# Substitutions in a minibinder against CecR

The target was the transcriptional regulator CecR, from Enterobacteriaceae.

Target sequence: AQPQPDRAAIRELILRACKNMIKLLTQDDTVNLSKFISREQLSPTAAYHLVHEQVISPLHSHLTRLIAAWTGCDANDTRMILHTHALIGEILAFRLGKETILLRTGWTAFDEEKTELINQGLSQRSL

Starting minibinder: MKKKKKRKKKALRIAAELVKKILKFFESELAAMEAVSEHWNEEDKEMGKSLKKRLKILKKLLKILEEEIEEE

The two are predicted to dock like this:
């Protein structure tokens, strides 16, 4: 039988994934991305359908599998899927409320140190 | 007609940039998993195989998007 993975190693993979998602979502040109999403919902192209099916769903599934492996749960368990969804929602709050956070903290941008601070708080609440 | 073609090309460029970012994300995830792979059980190994499949799909998708951009 193969040895079980170190739970700390799996948790570090989750933290790495969350940090990279924070960077991805807060560094995007939100005007262009928002316009793309809004326009595609009104008149979808093949590009939007491929992005949805090949990017969004697999990202959600990957994070769910990591969390399930960390907790010893089934990745298809609805509770694990909902946990992942809530975690992604916490990350999305920093994209959707980016200007509010910058104004409230006095930050001018999200740099590496600030991204790590966000990730630590997310880890304390949800992992 | 000219506006419609320009919008399609812009949408393809935005989609391609997102795919590039997500490709880098999954490449990083796979590399991190492989760094500790001697400790993975069979379910963890299946996760790694799934990531490799995802990378192949995303690379093909990016190539298709780039070709469509060139065709106008």
């Amino acid at each position: 039988a193969q040895p079980q993975p170190d739970r700390a190693a799996i948790r570090e993979l989750i933290l790495r994934a969350c940090k990279n998602m924070i960077k991805l979502l807060t560094q995007d040109d939100t005007v262009n991305l928002s316009k793309f999403i809004s326009r595609e919902q009104l008149s979808p192209t093949a590009a939007y359908h491929l992005v949805h099916e090949q990017v969004i769903s697999p990202l959600h599934s990957h994070l769910t599998r990591l969390i399930a492996a960390w907790t010893g749960c089934d990745a298809n368990d609805t509770r694990m899927i909902l946990h992942t969804h809530a975690l992604i929602g916490e990350i999305l709050a920093f994209r959707l409320g980016k200007e509010t956070i910058l104004l409230r903290t006095g930050w001018t941008a999200f740099d590496e140190e600030k991204t790590e601070l966000i990730n630590q708080g997310l880890s304390q609440r949800s992992l | 007609m000219k506006k419609k073609k320009k919008r399609k090309k812009k949408a393809l460029r935005i989609a391609a940039e997102l795919v590039k970012k997500i490709l880098k994300f999954f490449e990083s995830e796979l590399a991190a998993m492989e760094a500790v792979s001697e400790h993975w059980n069979e379910e963890d190994k299946e996760m790694g195989k799934s990531l490799k499949k995802r990378l192949k799909i995303l690379k093909k998708l990016l190539k298709i998007l780039e070709e469509e951009i060139e065709e106008e």

All structures and binding outcomes here came from computation, and none were measured.

## Candidate 1: positions 11 and 41

Leucine in place of Ala11, with aspartate in place of Asn41, gave a predicted loss. Neither position, in the binder's first helix and loop respectively, held a steady target contact before or after, so the contacts left the result unexplained. The starting sequence remained the working design.

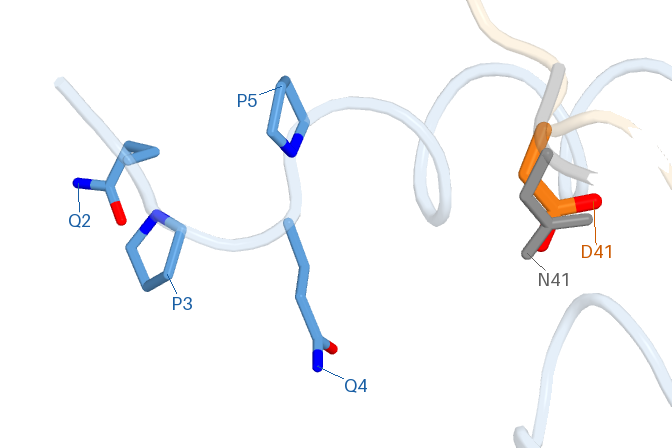
Aspartate in place of Asn41 near target Pro3, Gln4 and Pro5, with the old side chain gray, the new one orange and target residues blue. These views use one predicted model apiece and draw its polar contacts as dashes; the text follows the consensus of the predictions, so the two can differ.

## Candidate 2: position 33

With phenylalanine in place of Met33, predicted affinity rose, and the substitution was kept. The first-helix methionine had rested against target Leu13, whereas the ring made no lasting contact. Phenylalanine is more rigid and also hydrophobic, but the contacts did not account for its advantage.

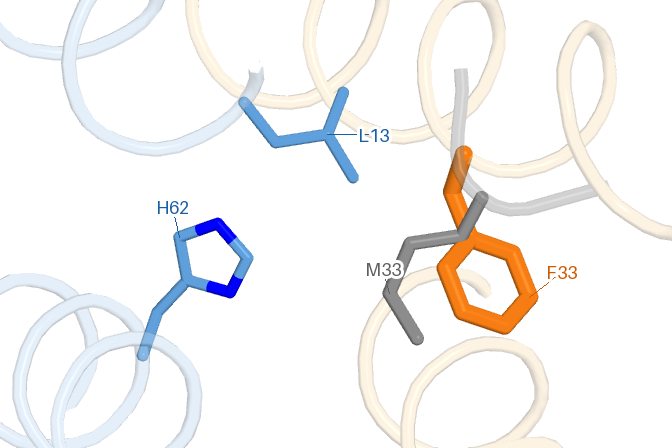
Phenylalanine in place of Met33, with target Leu13 and His62.

## Candidate 3: position 28

Alanine in place of Ser28 left predicted affinity essentially unchanged and was not adopted. The first-helix serine had hydrogen-bonded to target Arg16, while alanine only grazed Arg16 and Asn20. That bond probably contributed little, as is common when water can supply an alternative partner.

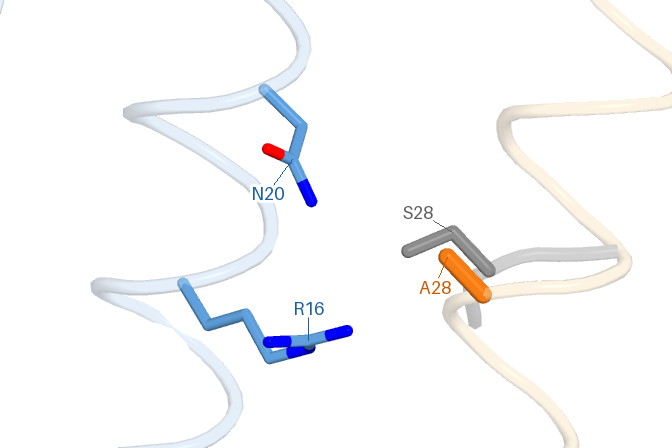
Alanine in place of Ser28, with target Arg16 and Asn20.

## Candidate 4: position 18

The modelled interface improved with isoleucine in place of Leu18. Leucine had contacted target Leu33 and Val51 from the first helix. Isoleucine retained both and also reached Phe36 and Val55. The two side chains are the same size but branch differently, so a better fit to this hydrophobic patch was the likely explanation. Ile18 joined the working design.

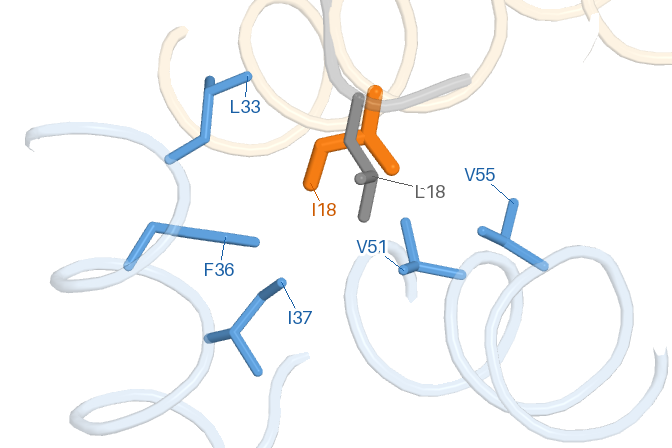
Isoleucine in place of Leu18 among target Leu33, Phe36, Val51 and Val55.

## Candidate 5: position 36

Lysine in place of Val36 produced a predicted gain and was carried forward. Valine, late in the first helix, had touched target Leu13. Lysine instead lay along target Ala9 and Glu12 and formed a salt bridge with the glutamate. Pairing these charges seemingly outweighed the lost Leu13 contact and the loss of a hydrogen bond between binder Ser28 and target Arg16.

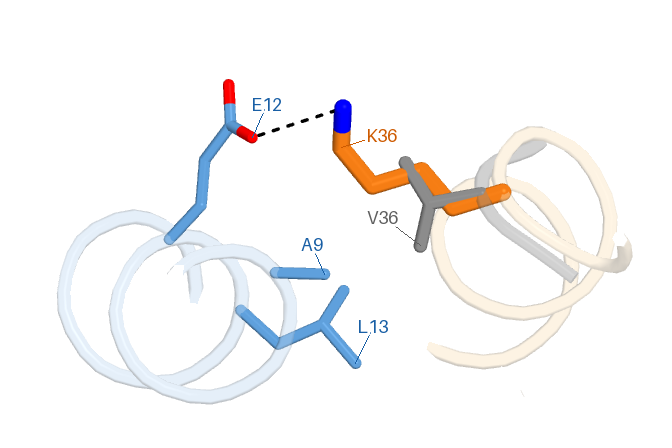
Lysine in place of Val36, with target Ala9, Glu12 and Leu13.

## Candidate 6: positions 21 and 36

Proline in place of Lys21 and arginine in place of Lys36 had a neutral predicted effect, and neither was kept. Proline still met target Leu24 and Thr30 but gave up the lysine's contact with Leu33 and its salt bridge with Asp29. Arginine preserved the bridge to target Glu12 and packed against Leu13 instead of Ala9. Proline usually strains a helix, but any cost here could not be separated from the arginine's effect.

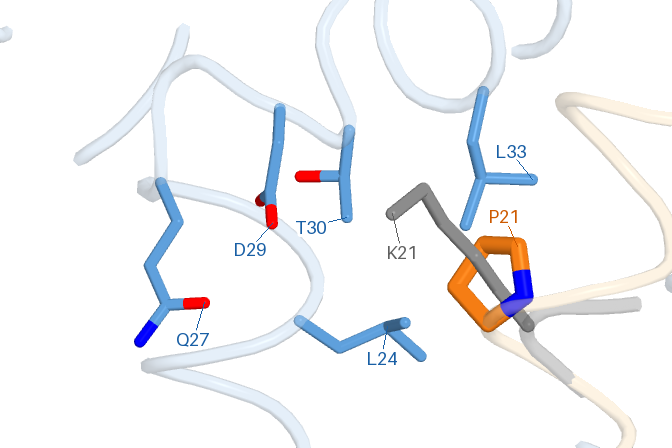
Proline in place of Lys21, with target Leu24, Asp29, Thr30 and Leu33.

## Candidate 7: positions 19 and 41

Predicted affinity held steady with isoleucine in place of Val19 and glycine in place of Asn41. Like valine, isoleucine only skimmed target Val55, while glycine lost the loop asparagine's faint contact with target Arg7. Both positions appeared peripheral, and the working design stayed as it was.

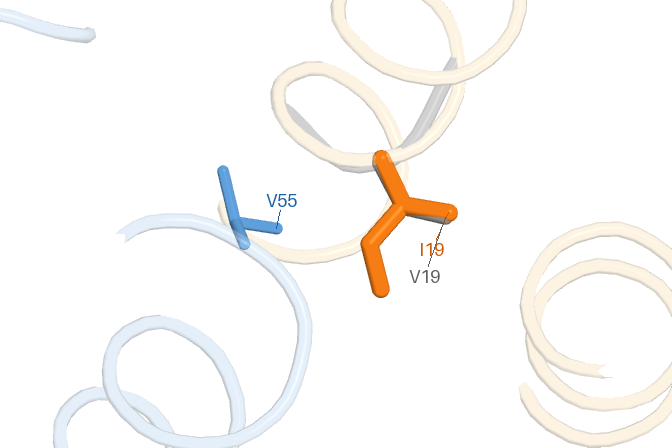
Isoleucine in place of Val19, beside target Val55.

## Candidate 8: position 25

Tryptophan in place of Phe25 was expected to reduce affinity and was set aside. From the middle of the first helix, phenylalanine had nestled among target Ala17, Asn20, Met21 and Leu59. Tryptophan kept these, added His62 and Leu63, and hydrogen-bonded to the Ala17 backbone. However, binder Ile22 lost its contact with target Leu59. The larger ring may have crowded its surroundings in this design despite touching more of the target.

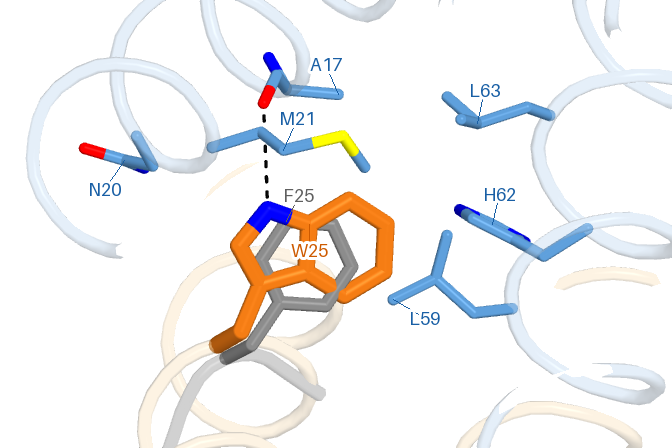
Tryptophan in place of Phe25, with target Ala17, Asn20, Met21, Leu59, His62 and Leu63.

## Candidate 9: positions 22 and 44

For alanine in place of Ile22 together with leucine in place of Asp44, the predicted effect was positive, and both entered the working design. Alanine kept target Val55 but let go of Leu59, which binder Phe26 now contacted. Binder Phe33 also settled against target Leu13. In the second helix, Leu44 exchanged the aspartate's salt bridge with target Arg7 for hydrophobic contact with Pro5 and Ile10. Either first-helix repacking or this new nonpolar patch could have been responsible.

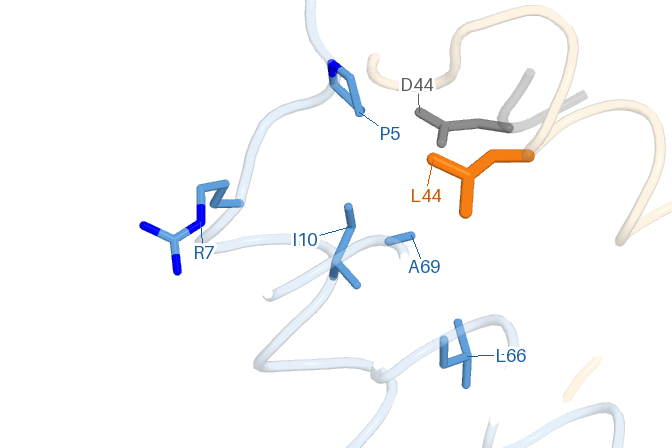
Leucine in place of Asp44, with target Pro5, Arg7 and Ile10.

## Candidate 10: position 25

In the updated working design, tryptophan in place of Phe25 brought no appreciable predicted change and was not retained. To phenylalanine's contacts with target Ala17, Met21 and Leu59, it added Asn20, Leu24, His62, Leu63 and the hydrogen bond to the Ala17 backbone. The smaller Ala22, one helical turn away, may have eased the earlier crowding, though Leu44 had arrived with it.

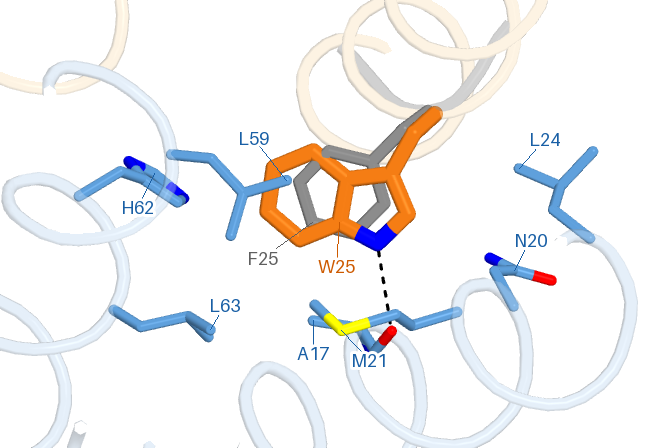
Tryptophan in place of Phe25, with target Ala17, Met21, Leu24, Leu59 and His62.

## Candidate 11: position 54

Predicted affinity fell with serine in place of Arg54, so arginine stayed. Reaching from the second helix, it had hydrogen-bonded to both the backbone and side chain of target Gln54 and lain against Pro58. Serine made neither bond and scarcely reached the proline, suggesting that this site needed length as well as polarity.

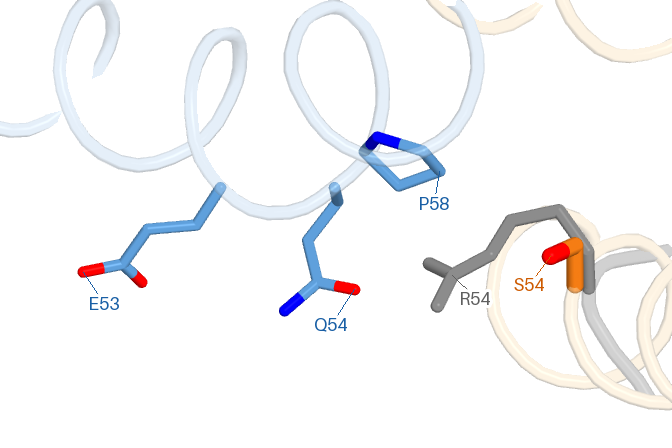
Serine in place of Arg54, with target Glu53, Gln54 and Pro58.

## Candidate 12: positions 29 and 32

Histidine in place of Glu29, combined with asparagine in place of Ala32, was expected to enhance affinity. Like glutamate, histidine packed against and hydrogen-bonded to target His62, but its other partner shifted from Ala17 to Leu13. Asparagine contacted target Arg16, as alanine had. Elsewhere, binder Glu46 gained a salt bridge with target Arg65, while some hydrophobic contacts lapsed. A neutral polar ring may have suited the partly nonpolar site better than a carboxylate, although neither substitution was tried alone. Both were carried forward.

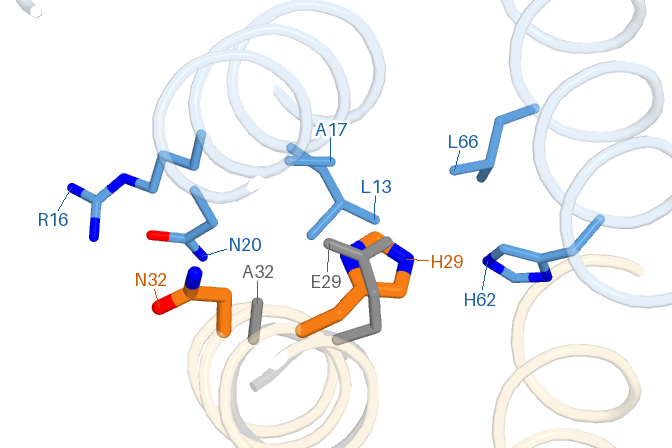
Histidine in place of Glu29 and asparagine in place of Ala32, with target Leu13, Arg16, Ala17 and His62.

## Candidate 13: position 38

Proline in place of Glu38 yielded neither a predicted gain nor a loss and was dropped. Neither residue engaged the target steadily, though binder Asn41 and Leu44 picked up contacts with target Pro5. Proline may have been tolerated because it lay near the end of the first helix.

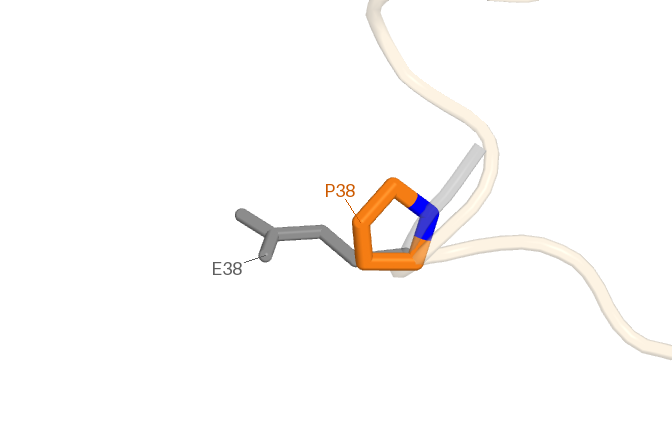
Proline in place of Glu38, with no target residue close enough to draw.

## Candidate 14: position 70

The modelled interface was no better or worse with alanine in place of Glu70. This position, at the far end of the second helix, had no stable target partner with either side chain, so its charge probably mattered little. The working design kept glutamate.

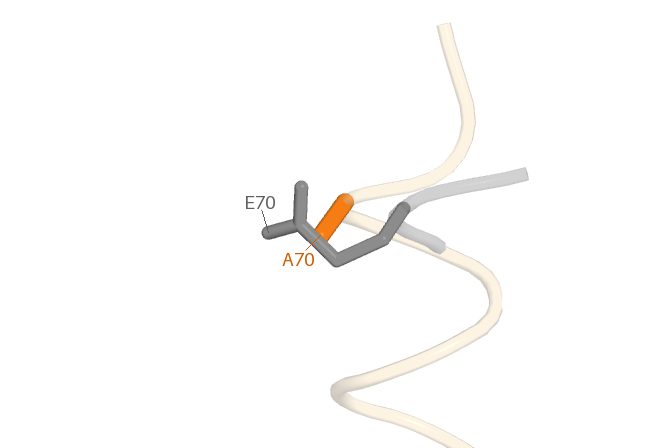
Alanine in place of Glu70, with no target residue near enough to show.

## Candidate 15: positions 15 and 25

Isoleucine in place of Ala15, paired with tryptophan in place of Phe25, left predicted affinity level, and neither was adopted. Alanine had touched only target Ala47, while isoleucine also reached Leu50 and Val51. Tryptophan retained phenylalanine's partners and added target Leu63 and the bond to the Ala17 backbone. The extra hydrophobic bulk brought no net benefit, perhaps because the first helix already fitted closely.

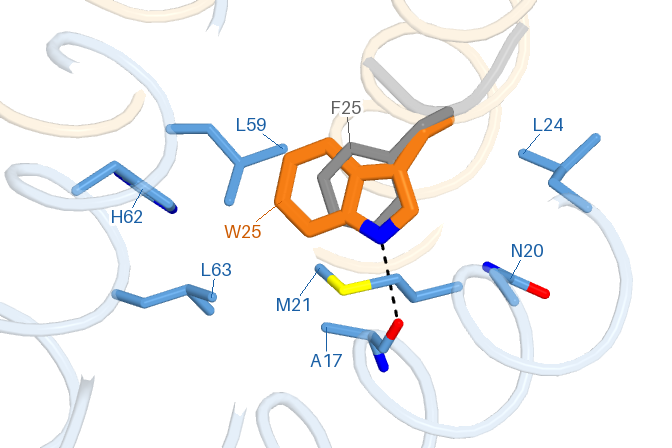
Tryptophan in place of Phe25, with target Ala17, Asn20, Met21, Leu24, Leu59 and Leu63.

## Candidate 16: position 17

With leucine in place of Glu17, the predicted effect was negligible, and glutamate was retained. It had packed against and hydrogen-bonded to target Asn32 from the first helix, whereas leucine leaned on target Asp29. The bond appeared dispensable, or was offset by new contacts such as a salt bridge between binder Arg7 and target Glu40.

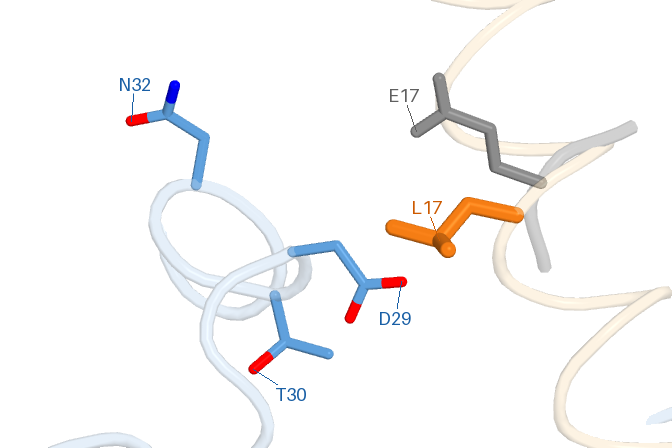
Leucine in place of Glu17, with target Asp29, Thr30 and Asn32.

## What the predictions favored

The best design overall was candidate 12, carrying Ile18, Ala22, His29, Asn32, Phe33, Lys36 and Leu44. Its interface was modelled with confidence, and it showed a large predicted gain over the start.

Final minibinder: MKKKKKRKKKALRIAAEIVKKALKFFESHLANFEAKSEHWNEELKEMGKSLKKRLKILKKLLKILEEEIEEE

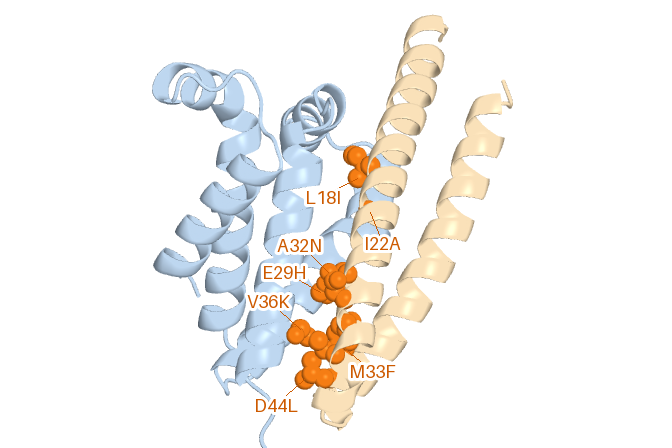
The final complex, with the target pale blue, the binder pale orange and side chains that differ from the start as orange spheres.

The predictions favored a well-fitted hydrophobic face on the binder's first helix: branched Ile18 against target Phe36 and Val51, Phe25 among target Ala17, Met21 and Leu59, and Phe33 beside target Leu13 and His62. Small Ala22 at target Val55 and nonpolar Leu44 at target Ile10 were favored as a pair. Binder Trp40 and Met47, never varied, extended the packing to target Leu13 and Leu66 respectively.

Among polar positions, they favored a positive charge at binder position 36 near target Glu12, long Arg54 bonding to target Gln54, and His29 at target His62, accompanied by Asn32 at target Arg16. They argued against shortening Arg54 to serine and against combining Leu11 with Asp41. Enlarging Phe25 to tryptophan was neutral at best, and substitutions away from the interface offered no predicted gain.